Engineer: The target is a KTSC domain-containing protein from Weissella, or possibly one domain of it: MEWIPVVSSNLNAIYYDAADSTIYINFKNGTAYAYPNTSIELFNDLLSAPSKGQFHHLYIKHLPYRRIS

The starting binder is an antibody Fv, with its heavy chain (HC) and light chain (LC) each numbered sequentially: VH: QVQLQQSGPELEKPGASVKISCKASGYTFTNIVFNWVKQSHGKSLEWIGLINAGSGYTSYNQKFRGKATLTVDKSSSTAYMDLLSLTSEDSAVYFCARFDPRDMSLAYWGSGTPVTVSS VL: DIELTQSPAIMSASPGEKVTMTCSASSSVDPMHWYQQKSGTSPKRWIYDTSKLASGVPGRFSGSGSGNSYSLTISSVEAEDDATYYCQQFDDLLVTFGSGTKVEIK

Co-folded model of the target and the binder:
């Protein structure tokens, strides 16, 4: 699976790895995060959101995470 | 079917506090965001704030900071709103509603909880 | 904070007339949502994502707009459309409602 570029003030690209049930987010400041134990449904909601930055803040930012870059 | 069940009408005196509830029923979803809305008699809708049921994250209309406190019980998918130091201006119907996470519209609404503050 | 101004505040229409109401935002928003509320009841999602009709909403309703200006149109009003219509947006983690347009059907 390859990164999906997004139009956002803060996010650069997003990706879902079904094999490890993990949302990956690449931010425009060069950082990237992994959010394990997340559903494809949550990822699809992020993908469809009018503001992906606000969606991340509201639904994702508080979840357990690993910084990967 | 998803429904939001709100607690019943409240009659209180000035200076008291009240806690009202909103329970999501039907097929339970994780990561629910409840919104609370005030409507005084004959008036428009006024947003109070929101709370994410999973994380407890809140966002408030500045007008209601110090007046309203939003909490959740994760295990029962129930949201609560405490209204503090009641005055007659707090008399209204209070609705809960939940976001559709795909577009941030308020897809489901409770029936409303009337709160009357008598002098 | 974004303010939403709805116009007109109140309007009257006869069955069969076309009705258009507007929602003006103090700064650019996307998308806009609309709710119908009948007296003594909870609001219902009516139009969402600017132009999509909620389930059960008659096809005579439409929504349009972008940026600072949005509208709800009823192509041919019916008696059951007698209600107040509210616009709503979400930005900067805040929800804002418009002041409402009350439609009275004669």
């Amino acid at each position: 699976m390859e990164w999906i570029p997004v139009v956002s003030s803060n996010l650069n690209a997003i990706y879902y790895d079904a094999a490890d049930s993990t949302i990956y987010i690449n931010f425009k400041n060069g950082t990237a995060y992994a959010y394990p134990n997340t559903s494809i449904e949550l990822f699809n909601d992020l993908l469809s959101a009018p503001s992906k930055g606000q969606f991340h803040h509201l639904y994702i930012k508080h979840l357990p995470y690993r910084r990967i870059s | 079917q998803v429904q939001l069940q709100q607690s019943g009408p409240e009659l209180e005196k000035p200076g008291a506090s009240v806690k009202i509830s909103c329970k999501a029923s039907g097929y339970t979803f994780t990561n629910i965001v409840f919104n609370w809305v005030k409507q005084s008699h004959g008036k428009s809708l006024e947003w109070i704030g929101l709370i994410n049921a999973g994380s407890g994250y809140t966002s408030y209309n500045q007008k209601f900071r110090g007046k309203a406190t939003l909490t959740v019980d994760k295990s029962s998918s129930t949201a609560y709103m405490d209204l503090l130091s009641l005055t007659s201006e707090d008399s209204a119907v209070y609705f809960c509603a939940r976001f559709d996470p795909r577009d941030m519209s308020l897809a489901y609404w409770g029936s409303g909880t009337p709160v009357t503050v008598s002098s | 904070d974004i303010e939403l101004t709805q116009s007109p505040a109140i309007m009257s229409a006869s069955p069969g007339e076309k009705v258009t109401m507007t929602c003006s935002a103090s700064s650019s928003v996307d998308p806009m949502h609309w709710y119908q509320q009948k007296s003594g009841t909870s609001p219902k999602r009516w139009i969402y994502d600017t132009s999509k009709l909620a389930s059960g909403v008659p096809g005579r309703f439409s929504g349009s707009g972008s940026g600072n200006s949005y509208s709800l149109t009823i192509s041919s009003v019916e008696a059951e459309d007698d209600a107040t219509y509210y616009c709503q947006q979400f930005d900067d983690l805040l929800v804002t409602f418009g002041s409402g347009t009350k439609v009275e059907i004669k």

Where is the site?

Analyst: On a mostly helical surface, with target Phe55, Leu58 and Tyr59 forming a hydrophobic patch bordered by Asp45, Pro50, Gln54, His57 and His62. All structures and outcomes here are computed predictions, plausible but unverified by measurement.

Engineer: Call the best design so far the template. For HC D103G + LC F90L, in which direction does binding move?

Analyst: HC Asp103 in CDR-H3 grazes target Pro50, and LC Phe90 in CDR-L3 rests against target Gln54 and Leu58. Predicted binding moves in neither direction, so the template stays. LC Leu90 loses target Leu58 but hydrogen-bonds through its backbone to Gln54. Other contacts come and go, including a new salt bridge from HC Arg102 to target Asp45, so gains may offset losses.

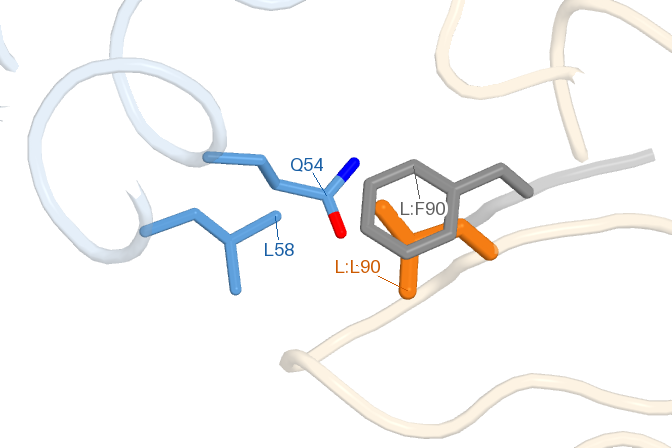
LC F90L beside target Gln54 and Leu58, with the old side chain gray, the new one orange and target residues blue. Here and below, any dashes link polar atoms that lie close in one sampled model; the text goes by what most predictions agree on, which may be fewer bonds.

Engineer: How's binding affected by LC D30S?

Analyst: LC Asp30 in CDR-L1 only brushes target Pro50. Predicted binding isn't really affected, and the template is unchanged. Serine is just as peripheral, which suggests the charge matters little here.

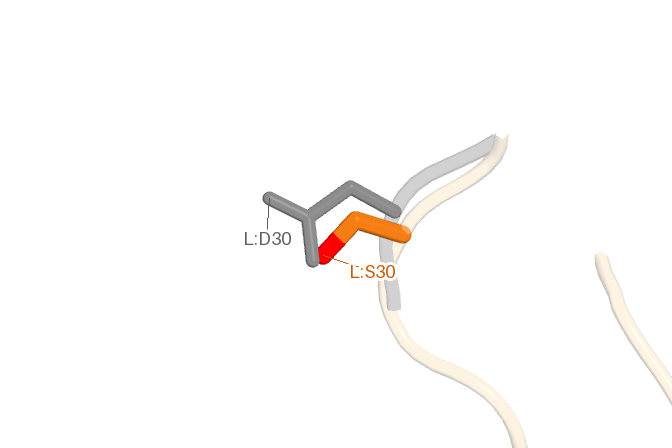
LC D30S, with no target residue near enough to draw.

Engineer: Does the HC F99W + HC D103Y candidate retain less affinity than the template?

Analyst: In CDR-H3, HC Phe99 lies against target Leu58, while HC Asp103 skims target Pro50. Yes, it is predicted to retain far less. No reliable pose emerges. Two larger rings may crowd the loop, but neither can be blamed individually.

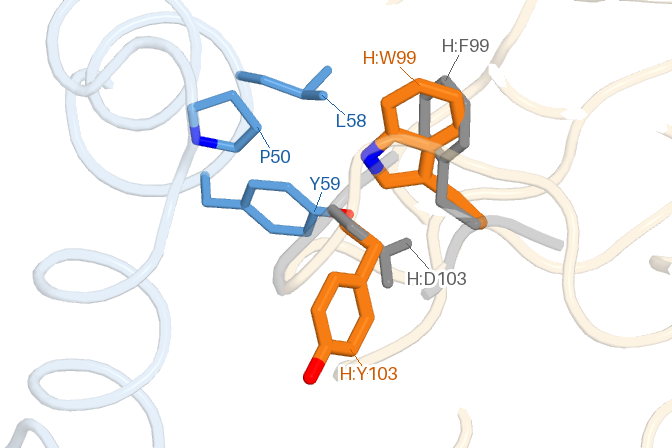
HC F99W + HC D103Y overlaid on the template's pose, with target Pro50, Leu58 and Tyr59.

Engineer: Hypothetically, would HC N52H + HC Y57T make this a worse binder or a better one?

Analyst: In CDR-H2, HC Asn52 hydrogen-bonds to the backbone of target Leu58, and HC Tyr57 covers target His57 and Leu58. Worse, the prediction says. The pose is uncertain, but histidine may miss the amide's hydrogen-bond geometry, and threonine offers less surface than a ring.

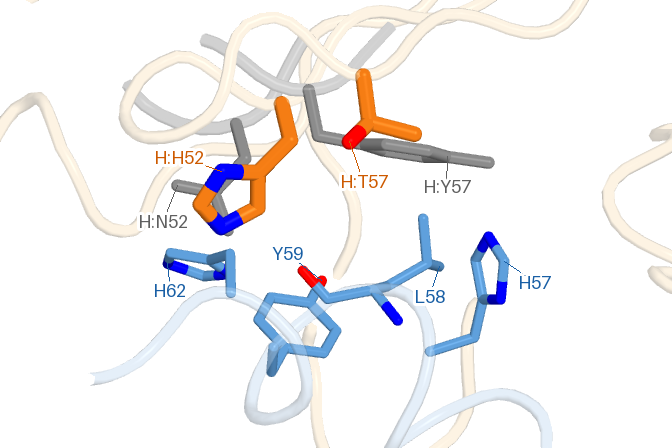
HC N52H + HC Y57T with target His57, Leu58, Tyr59 and His62.

Engineer: Would HC P101R help or hurt the interaction?

Analyst: HC Pro101 in CDR-H3 sits against target Asp45 and Tyr59. The mutation is predicted to help, and this candidate becomes the template. HC Arg101 forms a salt bridge with target Asp45 and lies along Leu42, Phe55 and Tyr59. Pairing a charge while covering hydrophobic surface probably outweighs the hydrogen bond lost between LC Asp91 and target Gln54.

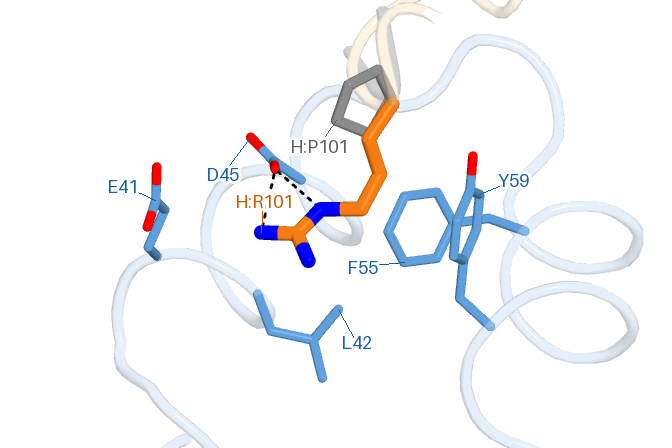
HC P101R among target Glu41, Leu42, Asp45, Phe55 and Tyr59.

Engineer: Which way does binding go with LC D92E?

Analyst: LC Asp92 in CDR-L3 hydrogen-bonds to target Gln54 through its backbone. There is no real shift in predicted binding, so the template stands. Glutamate keeps that bond, as one might expect of a main-chain contact. HC Tyr57 loses a contact with target His62 at no apparent cost.

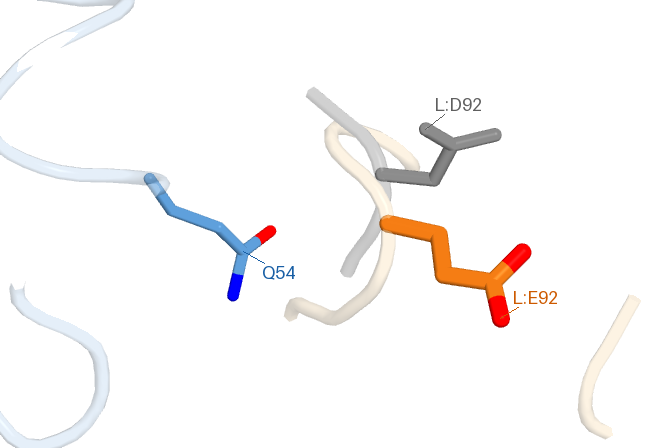
LC D92E next to target Gln54.

Engineer: How is binding affected by HC Y57S + HC F99K?

Analyst: In this template HC Tyr57 touches target Leu58 and His62, and HC Phe99 meets the same leucine. Predicted binding is affected very negatively, and the binder cannot be placed with confidence. Removing both rings while putting a charge by the hydrophobic patch is a plausible cause.

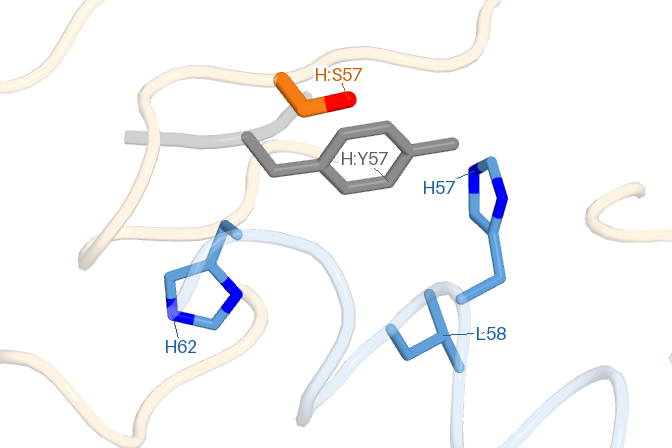
HC Y57S with target His57, Leu58 and His62.

Engineer: Does HC M104F + LC D92N leave less affinity than the template has?

Analyst: HC Met104 in CDR-H3 contacts target Phe55 and Tyr59, and LC Asp92 has its backbone bond to target Gln54. No, the candidate is predicted to hold more, and both mutations carry forward. HC Phe104 spans target Pro50, Gln54, Phe55 and Leu58, while LC Asn92 keeps the bond. LC Phe90 gains a backbone bond to target Gln54, and LC Leu93 reaches target Leu58 as HC Val33 leaves it. The ring's broad coverage may contribute, but so may removing the LC charge.

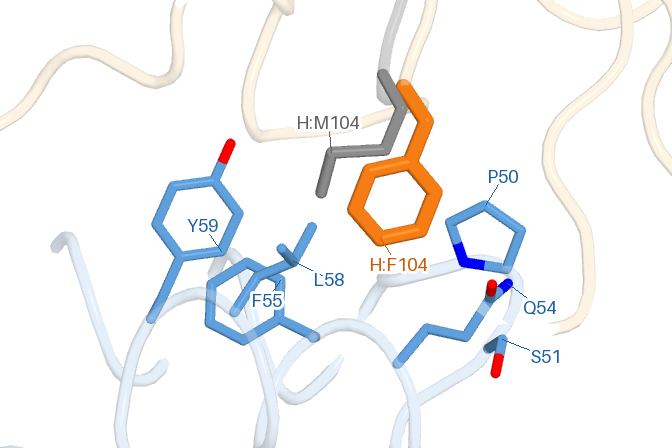
HC M104F among target Pro50, Ser51, Gln54, Phe55, Leu58 and Tyr59.

Engineer: Hypothetically, would HC R101K leave this binder worse at holding the target, or better?

Analyst: HC Arg101 pairs with target Asp45 and lies along Leu42, Phe55 and Tyr59. Far worse, by prediction. Lysine keeps the salt bridge and the aromatic contacts but loses target Leu42. Charge alone seems insufficient, and arginine's broad, flat guanidinium group probably fits this spot better.

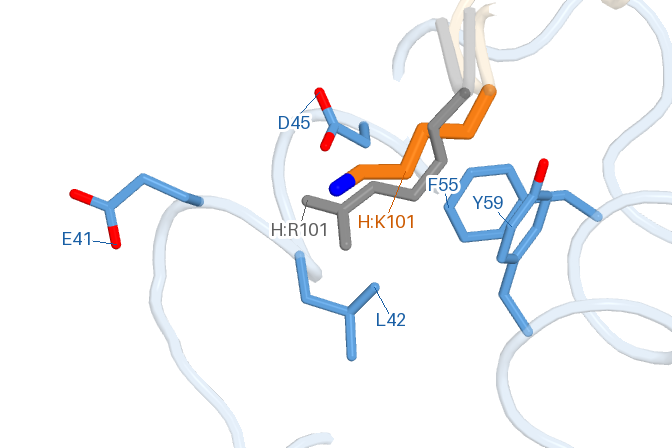
HC R101K with target Glu41, Leu42, Asp45, Phe55 and Tyr59.

Engineer: Does LC D30E + LC F90V help or hurt?

Analyst: LC Asp30 grazes target Pro50, while LC Phe90 leans on target Gln54 and Leu58 and bonds to that glutamine through its backbone. The pair is expected to hurt. LC Glu30 has no stable contact, LC Val90 hardly reaches target Gln54, and HC Phe104 loses target Pro50. Valine may leave a gap that new contacts from HC Val33 and HC Arg102 cannot make up for, though its effect isn't isolated.

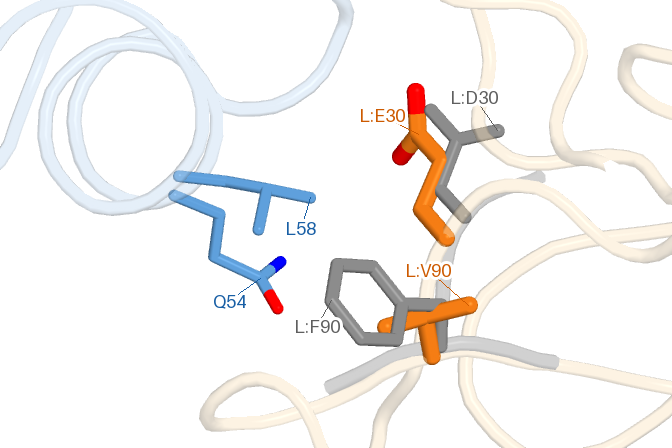
LC D30E + LC F90V with target Gln54 and Leu58.

Engineer: For HC N52W + HC F104M, what is the direction of any change?

Analyst: HC Asn52 bonds to the backbone of target Leu58, and HC Phe104 covers target Pro50, Gln54, Phe55 and Leu58. Steeply downward: predicted binding deteriorates, with no dependable pose. Tryptophan may be too bulky to replace the small amide, and methionine undoes part of an earlier favorable pair.

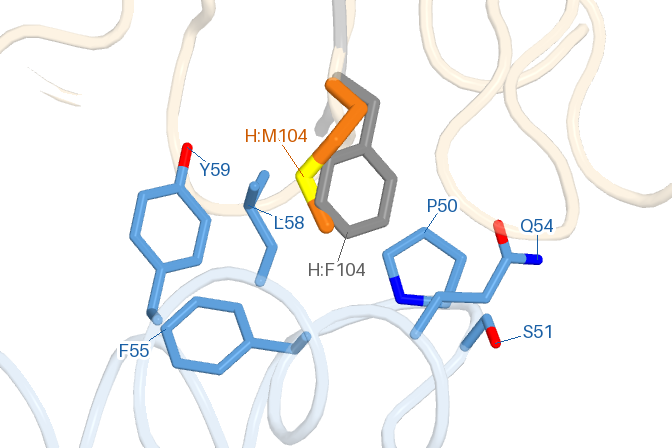
HC F104M among target Pro50, Ser51, Gln54, Phe55, Leu58 and Tyr59.

Engineer: How does binding respond to HC S55D + HC F99L?

Analyst: HC Ser55 in CDR-H2 touches target His62, and HC Phe99 touches target Leu58. Predicted binding responds positively, making this the new template. HC Asp55 stays against target His62, while HC Leu99 only skims target Leu58 and Tyr59. HC Val33 regains target Leu58 as HC Tyr57 and HC Phe104 release it, HC Arg102 meets target Asp45, and LC Phe90 loses its backbone bond. A carboxylate may suit the histidine, or leucine may let the loops settle differently; the two effects can't be separated.

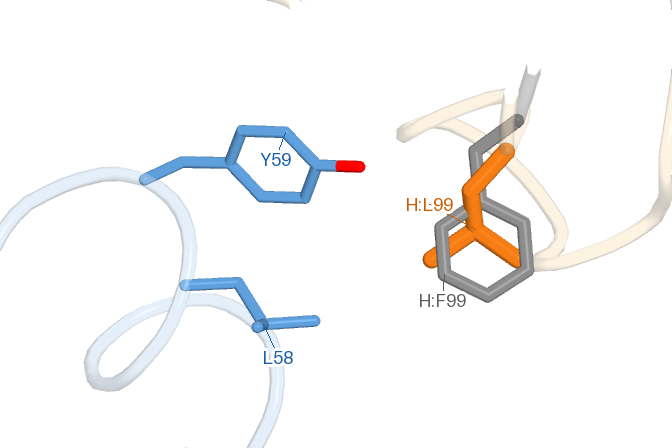
HC F99L beside target Leu58 and Tyr59.

Engineer: Does HC Y57F + HC R102S retain less affinity than that template?

Analyst: HC Tyr57 now rests on target His57, and HC Arg102 in CDR-H3 on target Asp45. Yes, its predicted affinity is much lower. HC Phe57 keeps the histidine contact, but HC Ser102 merely brushes target Asp45, Ala49 and Pro50. Losing a positive charge near the aspartate could be responsible, as could losing the tyrosine hydroxyl.

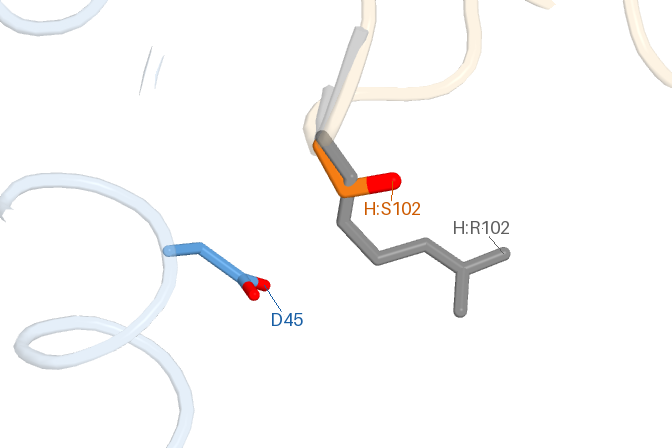
HC R102S next to target Asp45.

Engineer: Suppose the mutations are HC Y57R + HC R102Q. Worse or better?

Analyst: The old residues again touch target His57 and Asp45, respectively. Much worse, as modelled. HC Arg57 hydrogen-bonds to target His57, including its backbone, and HC Gln102 to target Asp45. But the new arginine also presses against target Lys61, a like charge. Repulsion there and weaker attraction to the aspartate may outweigh the added bonds.

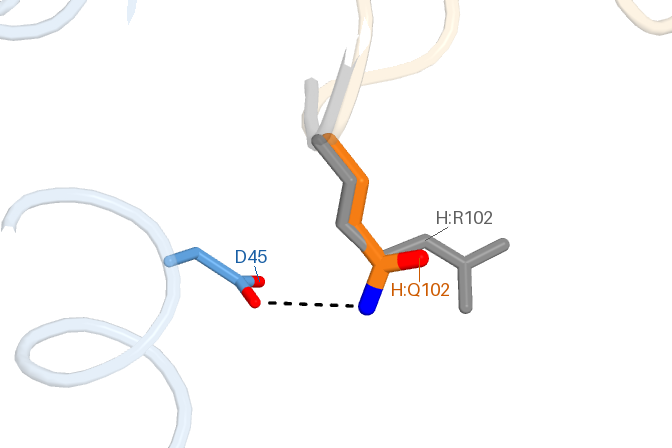
HC R102Q next to target Asp45.

Engineer: On the current template, would HC R101K help or hurt?

Analyst: HC Arg101 still bridges to target Asp45 and contacts Leu42, Phe55 and Tyr59. The mutation is predicted to hurt badly. Lysine again keeps the bridge and misses target Leu42, and HC Arg102 also slips off target Asp45. The same result in two backgrounds strengthens the inference that arginine's shape matters.

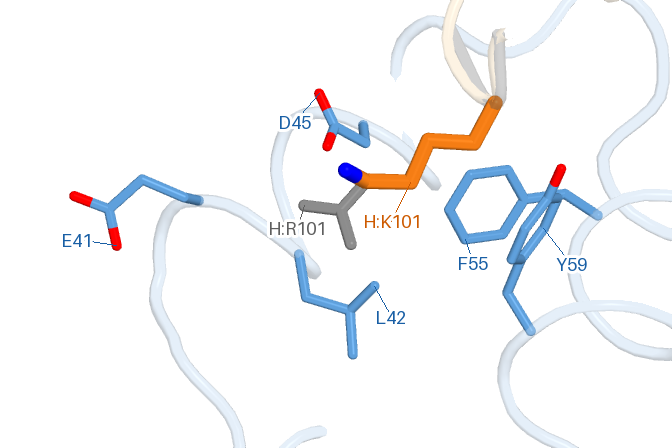
HC R101K among target Glu41, Leu42, Asp45, Phe55 and Tyr59.

Engineer: Does HC D103S move binding up, down or neither?

Analyst: HC Asp103 makes only glancing contact with target Pro50. Predicted binding goes sharply down. Serine makes the same glancing contact, so the contacts don't explain the drop. Glycine here, paired with LC F90L, is tolerated in the starting design, so aspartate isn't required in every background.

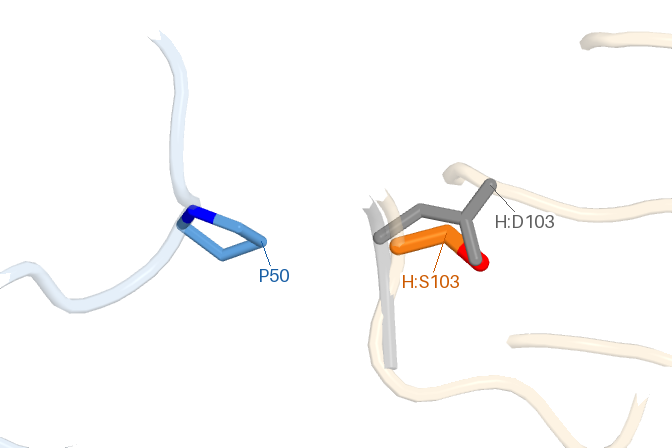
HC D103S beside target Pro50.

Engineer: How's binding affected by LC D91F + LC L93S?

Analyst: In CDR-L3, LC Asp91 grazes target Gln54, while LC Leu93 nestles against target Gln54, His57 and Leu58, with a backbone bond to the glutamine. The computed effect is strongly negative. LC Phe91 finds no lasting contact, and LC Ser93 keeps only the backbone bond. HC Tyr57 replaces HC Val33 on target Leu58. The lost leucine packing is a likely cost, though the added ring may also disturb the loop.

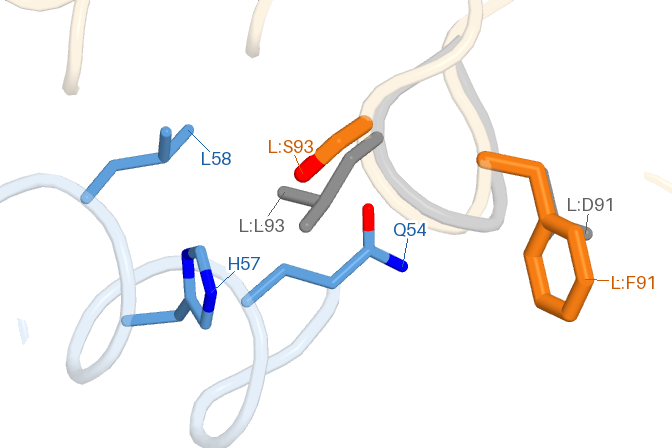
LC D91F + LC L93S with target Gln54, His57 and Leu58.

Engineer: Does the HC Y57V + HC L99F candidate hold less affinity than the template?

Analyst: HC Tyr57 lies on target His57, and HC Leu99 skims target Leu58 and Tyr59. Yes, it is predicted to hold far less. HC Val57 scarcely reaches the histidine, while HC Phe99 and HC Phe104 contact target Leu58 and HC Val33 loses it. Earlier templates accommodate HC Phe99, so suspicion leans toward the missing tyrosine, without proof.

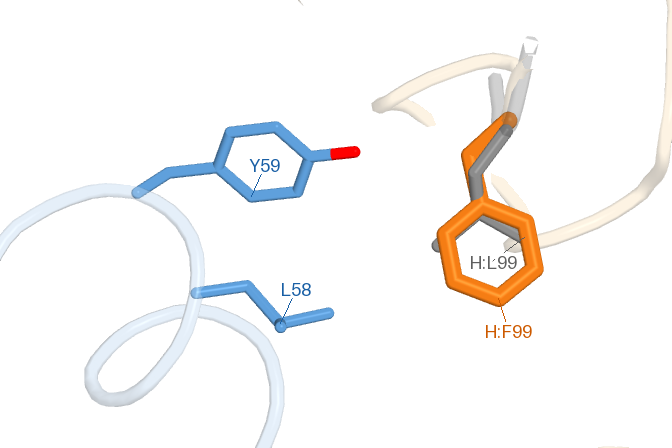
HC L99F beside target Leu58 and Tyr59.

Engineer: Which design comes out best overall?

Analyst: The one carrying HC S55D + HC F99L + HC P101R + HC M104F + LC D92N. It has a confidently modelled interface and is predicted to bind far better than the start. Its sequence is: VH: QVQLQQSGPELEKPGASVKISCKASGYTFTNIVFNWVKQSHGKSLEWIGLINAGDGYTSYNQKFRGKATLTVDKSSSTAYMDLLSLTSEDSAVYFCARLDRRDFSLAYWGSGTPVTVSS VL: DIELTQSPAIMSASPGEKVTMTCSASSSVDPMHWYQQKSGTSPKRWIYDTSKLASGVPGRFSGSGSGNSYSLTISSVEAEDDATYYCQQFDNLLVTFGSGTKVEIK

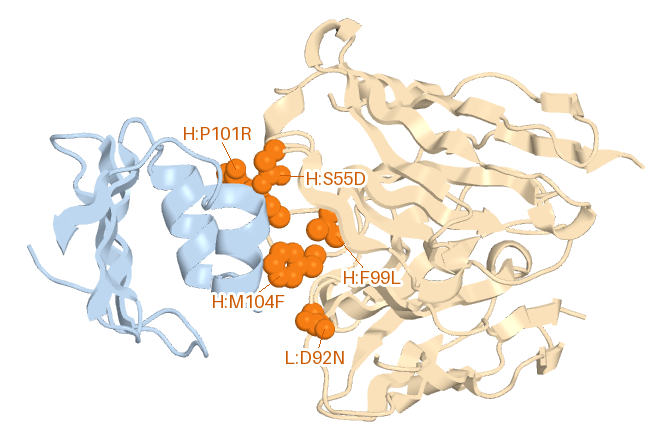
The whole final complex, with the target pale blue, the binder pale orange and side chains that differ from the start as orange spheres.

Engineer: So what does this target want from a binder?

Analyst: The predictions most clearly favor arginine at HC 101, pairing with target Asp45 while covering Leu42, Phe55 and Tyr59. They also favor hydrophobic coverage from target Pro50 to Tyr59, supplied by HC Val33, HC Phe104, LC Pro31, LC Phe90 and LC Leu93. Around that, the small amide of HC Asn52 bonds to the backbone of target Leu58, and the backbones of LC Asn92 and LC Leu93 hold target Gln54.

At the rim, they favor HC Tyr57 on target His57, HC Asp55 by target His62 and HC Arg102 by target Asp45. Those preferences, like those for HC Leu99 and HC Phe104, rest on paired mutations and are less certain.

They argue against lysine at HC 101 and serine at HC 103 and, more tentatively, against bulk at HC 52, tryptophan or lysine at HC 99, small side chains at HC 57, LC 90 or LC 93, and positive charge near target Lys61. LC 30 and LC 92 appear to tolerate modest polar substitutions.